Scientist: The target is a nucleotidyltransferase domain-containing protein from Variovorax, possibly just one domain of it: MPALLRRPIGDILRDRSDARRAFLRPQIERTLVELRRNGVTCEVIGSFARVNETIDAETDLDILVERKGALTEGEIWNLAWSNLTDVDVDLVFAEHLPPRKVALMKEHARG

The starting binder is an antibody Fv: VH: QVQLVQSGAEVKKPGASVKVSCKASGYSFTKAEMHWVRQAPGQGLEWMGYIKASDDATKYNEKFKGKATMTSDTSASTAYMELSSLRSDDTAVYYCARFNKRIFSLDYWGQGTTVTVSS VL: DIVMTQSPSTLSASVGDRVTITCKASQSISNFLAWYQQKPGKAPKLLISDATTLQSGVPSRFSGSGSGTEFTLTISSLQPDDFATYFCQQTNESPFTFGQGTKLEIK

Co-folded model of the target and the binder:
Amino acid sequence: MPALLRRPIGDILRDRSDARRAFLRPQIERTLVELRRNGVTCEVIGSFARVNETIDAETDLDILVERKGALTEGEIWNLAWSNLTDVDVDLVFAEHLPPRKVALMKEHARG
Amino acid sequence: QVQLVQSGAEVKKPGASVKVSCKASGYSFTKAEMHWVRQAPGQGLEWMGYIKASDDATKYNEKFKGKATMTSDTSASTAYMELSSLRSDDTAVYYCARFNKRIFSLDYWGQGTTVTVSS
Amino acid sequence: DIVMTQSPSTLSASVGDRVTITCKASQSISNFLAWYQQKPGKAPKLLISDATTLQSGVPSRFSGSGSGTEFTLTISSLQPDDFATYFCQQTNESPFTFGQGTKLEIK
């Protein structure tokens, strides 16, 4: 159909964002389960946590690691990369940040 | 063709500050950490910390807390490290290096910036 | 902090020799270890990541081995271009500490 049936660019971008979120959801869920099974306290933050925010192929998946449990930083990265093959991951280790900044990151994720 | 180009050599007096720049090209600046490494004359390498360009989060080696301040300018794809209250033992070459999270290593290095602190 | 101890501090060798440099970690770092080569007046160059993975463009005479607390860098047949200082670095936990370096000199 011609231009009269064309969707606004904002609707097209939102649909692409929603599809990407749905595609990644199993990988994200598996990653969080495996981390938590090893005693890691973690949650998704940033753009992926804010459900109304549009993401694209370049948007990183941000995971806050509040406690490493039995794993080292390197082991947590290794586990994340092995499960998250279709998105770039950014790990944020709370122990490297002021507690107030961690609290703000968690608050912004709830959005 | 990842490239890191640092600012030129600096000569400073004790008590002064210096800001070293590291301009990145050939990769997505916001997807990587920029690490800083010090090498005093005739000495080994010391890890100083990093900055994440995506959110300006920083991690400092405790040895350099209060001495070094790491920042970035995403629009210029440039990382900065400022050294404050310079002393003669801050004389060193300062490197920026890109941390590749997929191999957990510093895969590209700047050419180094010599900072000399003398009266 | 994880202390990385290299041995020897200085190694004298001839072209054609097989040389081995050892790096020891104060606690397990799994395979999160990198090897760098540095020539005078130059920035370090990454040789090996993940203890054993040779980087693109690095000659095949270089190899890495080890896991846990003990790691080695081996040069199977030393070439003139290989006389340099070598550093290991752990990336298991921050601060991402370096070994003190091994200077490889011509005999």
């Amino acid at each position: 159909m011609p231009a009269l049936l064309r969707r606004p660019i904002g609707d097209i971008l939102r649909d692409r964002s929603d599809a990407r979120r749905a595609f990644l959801r199993p990988q994200i869920e598996r990653t969080l389960v495996e981390l938590r099974r090893n005693g890691v306290t973690c949650e998704v933050i940033g753009s992926f946590a804010r459900v109304n925010e549009t993401i694209d192929a370049e948007t990183d998946l941000d995971i806050l690691v509040e406690r490493k449990g039995a794993l080292t930083e390197g082991e947590i990265w290794n586990l994340a990369w092995s499960n998250l093959t279709d998105v770039d991951v950014d790990l944020v280790f709370a122990e490297h940040l002021p507690p107030r900044k961690v609290a703000l990151m968690k608050e912004h994720a709830r959005g | 063709q990842v490239q890191l180009v640092q600012s030129g050599a600096e000569v400073k007096k004790p008590g002064a500050s210096v800001k070293v720049s590291c301009k990145a090209s050939g990769y997505s600046f916001t997807k990587a950490e920029m690490h800083w490494v010090r090498q005093a004359p005739g000495q080994g390498l010391e890890w100083m910390g990093y900055i994440k360009a995506s959110d300006d989060a920083t991690k400092y080696n405790e040895k350099f807390k209060g001495k070094a301040t790491m920042t970035s300018d995403t629009s210029a794809s440039t990382a900065y490290m400022e050294l404050s209250s310079l002393r003669s033992d801050d004389t060193a070459v300062y490197y920026c290096a890109r941390f590749n999270k997929r191999i957990f290593s510093l895969d590209y290095w700047g050419q180094g910036t010599t900072v000399t602190v003398s009266s | 902090d994880i202390v990385m101890t290299q041995s020897p501090s200085t190694l004298s060798a001839s072209v054609g020799d097989r040389v081995t440099i050892t790096c020891k970690a104060s606690q397990s770092i799994s395979n999160f270890l990198a090897w760098y080569q540095q020539k005078p007046g130059k920035a370090p160059k990454l040789l090996i990541s993940d203890a054993t993975t040779l980087q693109s463009g690095v000659p095949s005479r270089f190899s890495g081995s080890g896991s846990g607390t003990e790691f080695t860098l081996t040069i199977s047949s030393l070439q003139p271009d290989d006389f340099a200082t070598y550093f290991c670095q752990q990336t298991n936990e921050s601060p991402f500490t370096f070994g003190q370096g091994t200077k490889l000199e011509i005999k």

Its residues are marked HC for heavy chain or LC for light chain, numbered sequentially along each. What is the site like?

Colleague: A target helix presents Gly74, Trp77 and Trp81, just after a loop bearing Lys68 and Thr72. Strands and loops add the acidic Asp60, Asp62, Asp88 and Asp90, along with His96 and Leu97. All structures and binding outcomes here are computed, not measured.

Scientist: HC Arg102 rests against target Trp81 and forms a salt bridge with Asp88. Characterise the effect of HC Arg102→Met.

Colleague: Predicted binding suffers, and no reliable pose emerges. Methionine could still cover a tryptophan, but it offers a carboxylate neither charge nor a hydrogen bond, which may be the cost.

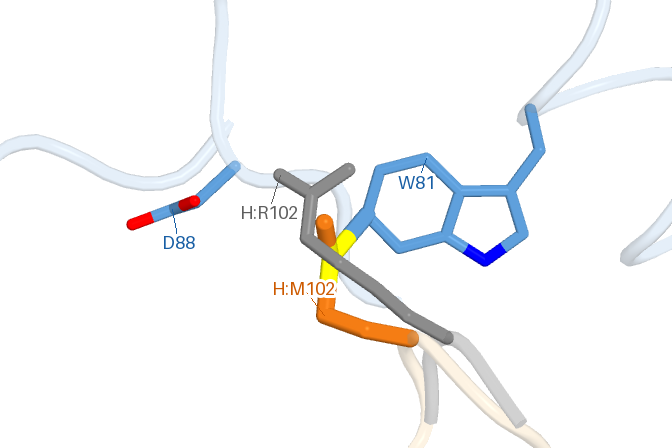
HC Arg102→Met is shown with target Trp81 and Asp88, the old side chain in gray, the new in orange and the target residues in blue. Throughout, dashed lines are the polar contacts of just the one model drawn; the description keeps to bonds found in a majority of the models.

Scientist: LC Ser94 only grazes target Glu73. How's binding affected by LC Ser94→Asn?

Colleague: Negatively, in the prediction. The candidate's placement is uncertain, and so faint a contact explains little. Perhaps space there is limited.

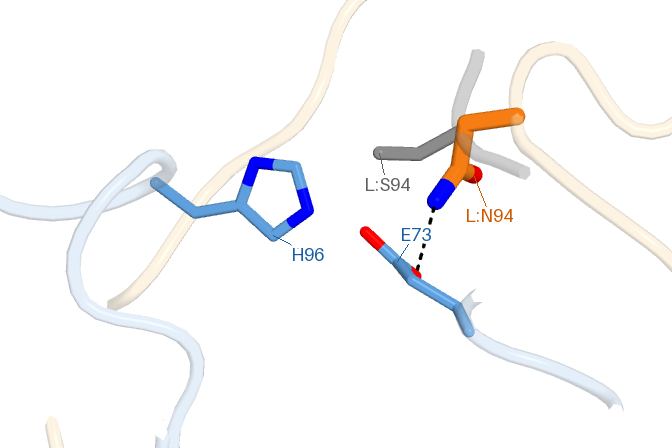
LC Ser94→Asn is shown with target Glu73 and His96.

Scientist: HC Lys52 pairs with target Asp90, and LC Phe32 lies over target Gly74 and Glu75. Is HC Lys52→Asn with LC Phe32→Asn favourable?

Colleague: No, it is predicted to be unfavourable, with no dependable pose. A positive charge and an aromatic surface go together, so either loss could be responsible.

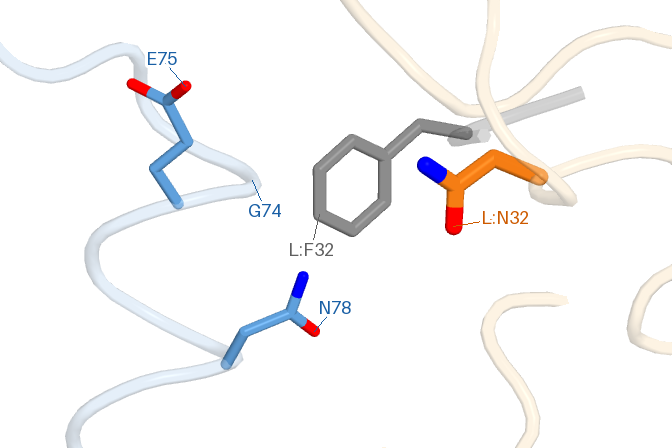
LC Phe32→Asn is shown with target Gly74, Glu75 and Asn78.

Scientist: LC Thr91 just brushes target Gly74. Does binding go down after LC Thr91→Ile?

Colleague: Yes, computed binding goes down. The new contacts are unresolved, so the cause is unclear. Trading a hydroxyl for hydrocarbon bulk might disturb the antibody's own loop.

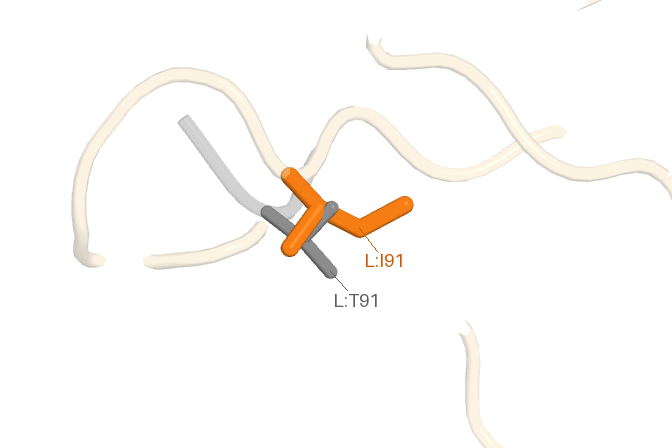
LC Thr91→Ile is shown, with no target residue close enough to draw.

Scientist: Take HC Arg102, on target Trp81 and Asp88, and LC Phe32, on target Gly74 and Glu75. Is binding impaired by HC Arg102→Tyr plus LC Phe32→Tyr?

Colleague: Yes, it is predicted to be impaired, and the binding geometry is uncertain. One replacement removes a charge, and the other adds a hydroxyl that may crowd the target helix. This candidate cannot separate their effects.

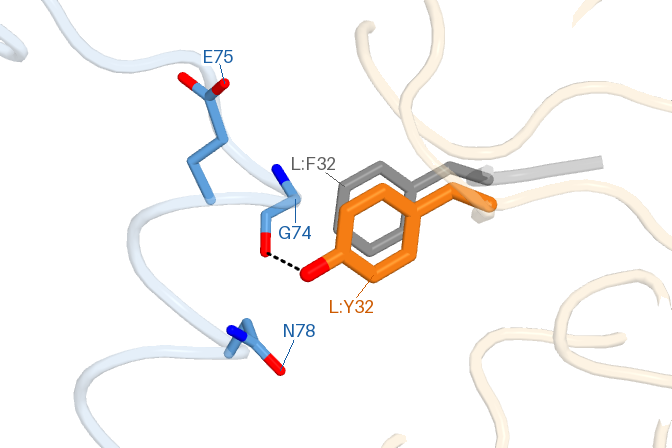
LC Phe32→Tyr is shown with target Gly74, Glu75 and Asn78.

Scientist: HC Ala57 sits against target Leu97. Is the HC Ala57→Gln candidate stronger or weaker than the current lead?

Colleague: Weaker, as modelled, and without a convincing pose. A long polar side chain probably fits poorly where a methyl group meets a leucine.

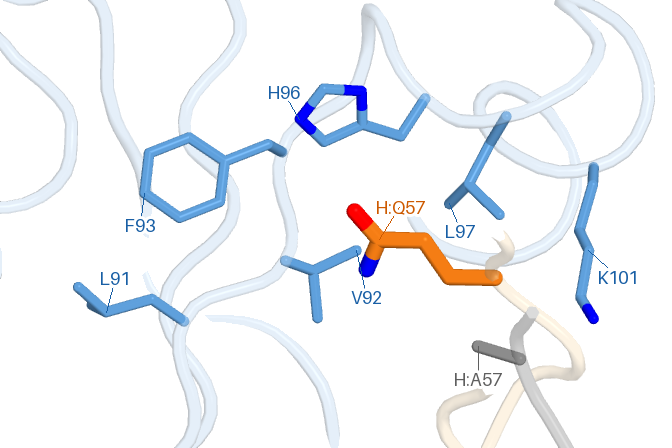
HC Ala57→Gln is shown with target residues including Val92, His96 and Leu97.

Scientist: What is the effect of LC Phe32→Leu alone, replacing the ring that covers target Gly74 and Glu75?

Colleague: Binding is expected to suffer, and the new contacts cannot be assigned. Hydrophobicity alone seems insufficient: glycine leaves the helix backbone exposed, and a flat ring may cover it better than a branched chain.

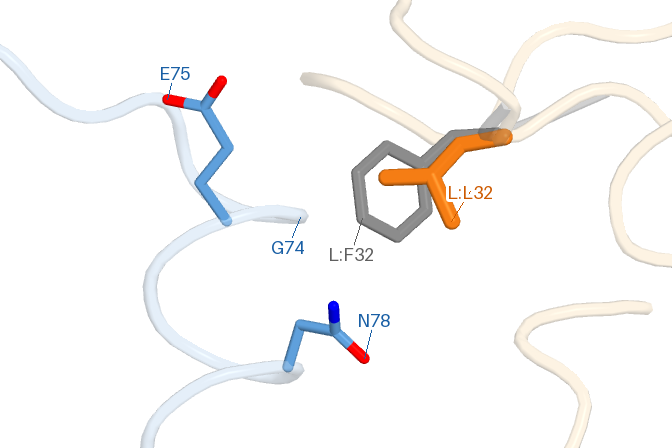
LC Phe32→Leu is laid onto the earlier design's pose, with target Gly74, Glu75 and Asn78.

Scientist: HC Glu33 has no consistent target contact, and LC Ser94 skims target Glu73. How do HC Glu33→His and LC Ser94→Phe together affect binding?

Colleague: Negatively, by prediction, so the starting design remains the current lead. There is no trustworthy pose. Crowding at LC position 94 would fit the asparagine result, but the histidine could also contribute.

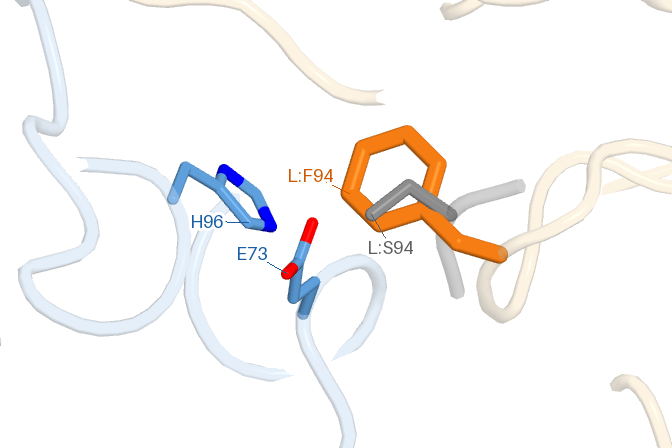
LC Ser94→Phe is shown with target Glu73 and His96.

Scientist: HC Thr58, in CDR-H2, hardly reaches target His96. Is HC Thr58→Ile a favourable change?

Colleague: Yes, it is computed to be favourable, and this becomes the current lead. HC Ile58 makes a backbone-to-backbone hydrogen bond with target His96. The side chain presumably acts indirectly, by settling the backbone in a suitable position.

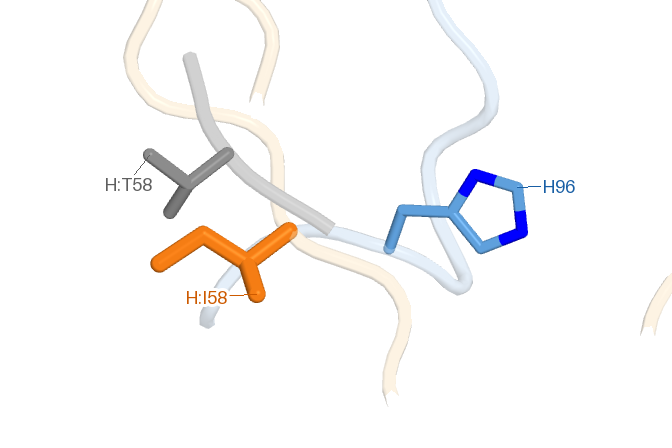
HC Thr58→Ile is shown with target His96.

Scientist: LC Asn92 nestles against target Thr72, hydrogen-bonding to it and to the Gly74 backbone. HC Arg102 still meets target Trp81 and Asp88. Does binding drop with HC Arg102→Leu and LC Asn92→Ser?

Colleague: Yes, predicted binding drops sharply, with no well-defined pose. Leucine cannot pair with target Asp88, and serine may be too short to hold target Thr72, but their shares of the loss are unknown.

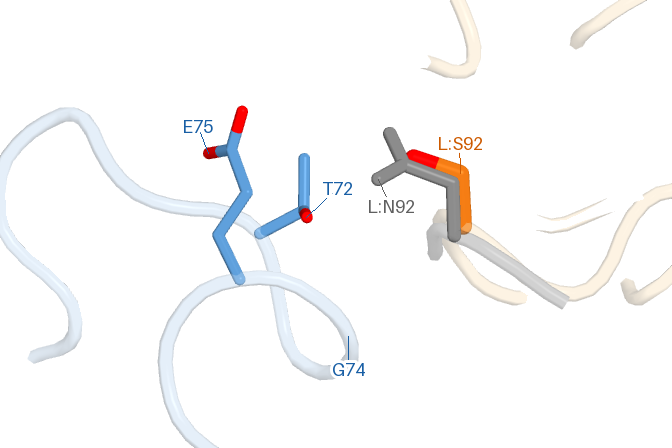
LC Asn92→Ser is shown with target Thr72, Gly74 and Glu75.

Scientist: HC Ser54 lightly touches target Asp90, while LC Asn92 has those bonds to target Thr72 and Gly74. Is binding impaired by HC Ser54→Lys with LC Asn92→Asp?

Colleague: Not at all; predicted binding is greatly enhanced, and both replacements join the current lead. HC Lys54 forms salt bridges with target Asp60, Asp62 and Asp90. LC Asp92 loses the backbone bond to target Thr72, keeps the other contacts and adds a backbone bond to target Glu73.

Nearby, LC Glu93 and LC Ser94 gain contacts with target Glu73. HC Lys101 gains a salt bridge to target Asp88 as HC Lys31 loses its own. A lysine amid clustered carboxylates is an attractive explanation, but the light-chain loop also engages more closely, so neither replacement takes sole credit.

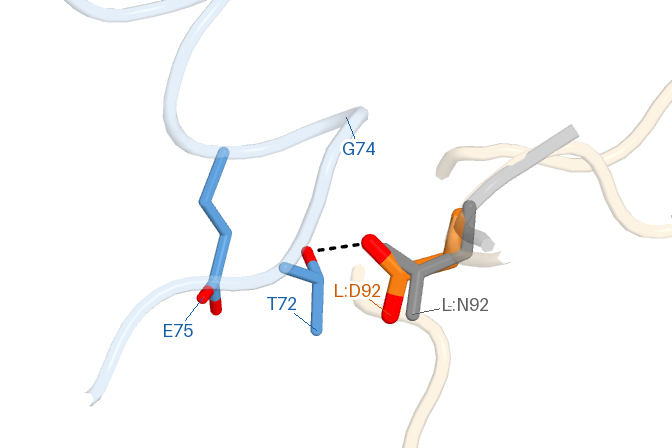
LC Asn92→Asp is shown with target Thr72, Gly74 and Glu75.

Scientist: LC Glu93 pairs with target Lys68, lies against Thr72 and Glu73, and hydrogen-bonds to the Glu73 backbone despite their like charges. Is the LC Glu93→Val candidate stronger or weaker?

Colleague: Much weaker in the prediction, and it cannot be placed reliably. Valine's side chain supplies neither the salt bridge nor the hydrogen bond, which probably outweighs any relief from repulsion.

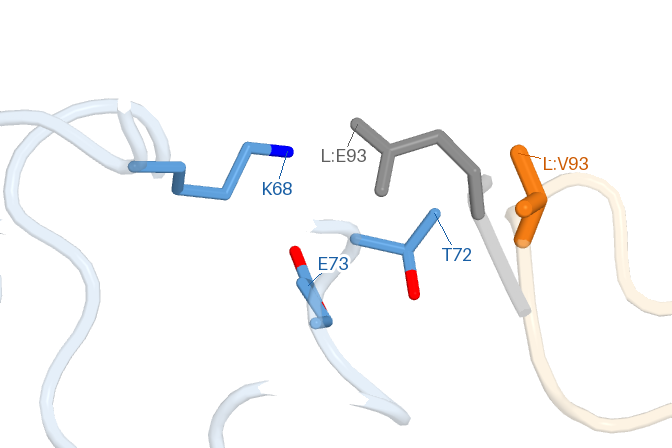
LC Glu93→Val is shown with target Lys68, Thr72 and Glu73.

Scientist: HC Asp55 sits near the like-charged target Asp90, and its backbone bonds to target Lys101. HC Arg102 contacts target Trp81 and Asp88. Characterise HC Asp55→Glu with HC Arg102→Tyr.

Colleague: Computed binding is essentially unaltered, so neither is carried forward. HC Tyr102 stays against target Trp81 and meets Asp88 through packing and a hydrogen bond. HC Glu55 reaches target Val92 and Met105, but loses the backbone bond and lies near both Asp62 and Asp90.

HC Lys101 gains a salt bridge to target Asp90, while HC Lys52, HC Ala57 and LC Phe32 lose contacts with target Leu91, Leu97 and Glu75, respectively. Gains and losses may cancel. In this setting, HC position 102 apparently manages without a charge.

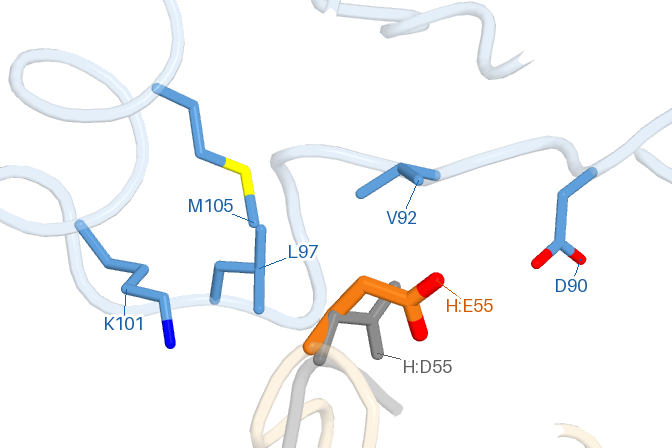
HC Asp55→Glu is shown with target residues including Asp90, Val92, Lys101 and Met105.

Scientist: HC Phe104, in CDR-H3, leans on target Trp77. How's binding affected by HC Phe104→Leu?

Colleague: Positively, as modelled, and the current lead takes the leucine. It still meets target Trp77, while HC Asp55 loses its backbone bond to target Lys101. Those contacts don't explain the gain; leucine may simply fit more comfortably.

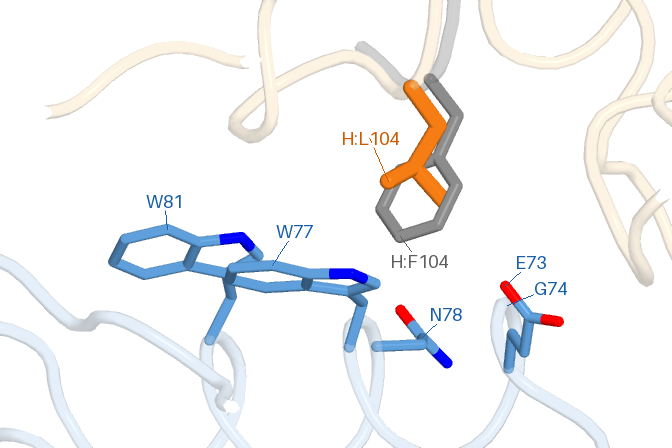
HC Phe104→Leu is shown with target residues including Gly74, Trp77 and Trp81.

Scientist: LC Glu93 engages target Lys68, Thr72 and Glu73, and LC Ser94 now hydrogen-bonds to target Glu73 through backbone and side chain. Is LC Glu93→Thr with LC Ser94→Thr favourable?

Colleague: No, it is predicted to be strongly unfavourable. LC Thr93 only grazes target Thr72, and LC Thr94 scarcely meets target Glu73 and His96, although HC Asp55 regains its bond to target Lys101. Losing the loop's polar network is the likely cause, with neither replacement isolated.

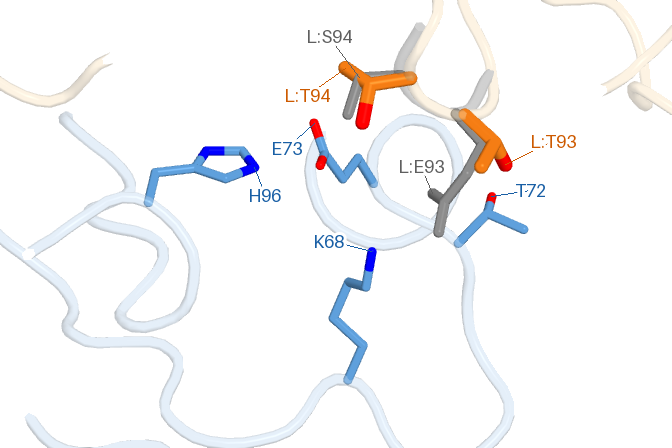
LC Glu93→Thr and LC Ser94→Thr are shown with target Lys68, Thr72, Glu73 and His96.

Scientist: Which candidate ranks highest overall?

Colleague: The one carrying HC Ser54→Lys, HC Thr58→Ile, HC Phe104→Leu and LC Asn92→Asp, predicted to bind far better than the start: VH: QVQLVQSGAEVKKPGASVKVSCKASGYSFTKAEMHWVRQAPGQGLEWMGYIKAKDDAIKYNEKFKGKATMTSDTSASTAYMELSSLRSDDTAVYYCARFNKRILSLDYWGQGTTVTVSS VL: DIVMTQSPSTLSASVGDRVTITCKASQSISNFLAWYQQKPGKAPKLLISDATTLQSGVPSRFSGSGSGTEFTLTISSLQPDDFATYFCQQTDESPFTFGQGTKLEIK

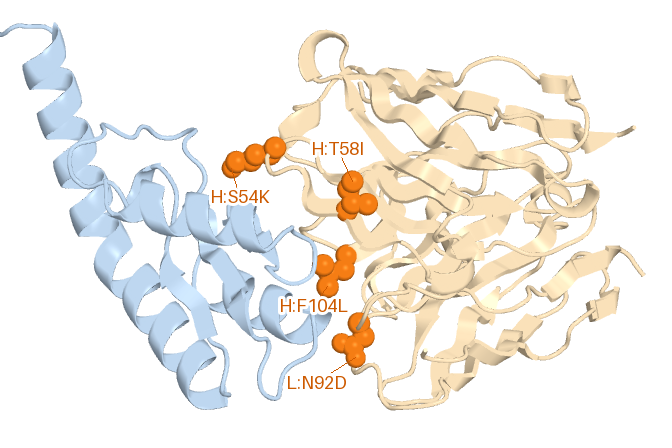
The whole final complex is shown with the target in pale blue, the binder in pale orange and the side chains that differ from the start as orange spheres.

Scientist: What does this target want from a binder?

Colleague: The predictions favour positive side chains facing its aspartates, supplied by HC Lys31, Lys52, Lys54, Lys101 and Arg102. The last two also cover target Trp81. Methionine at HC position 102 fares worse, while tyrosine holds level in only one of its two pairings.

Along the target helix, they favour leucine at HC position 104 against Trp77 and phenylalanine at LC position 32 over Gly74, so an aromatic ring's value depends on where it sits. Beside target His96 and Leu97, they favour HC Ile58 and a small HC Ala57.

In CDR-L3, they favour LC Asp92, Glu93 and Ser94, which hydrogen-bond along target Thr72 to Gly74, with the glutamate pairing with target Lys68. The support for LC Asp92 and HC Lys54 is joint. The predictions argue against enlarging LC Thr91, LC Ser94 or HC Ala57, and especially against trading LC Glu93 for a short, uncharged side chain.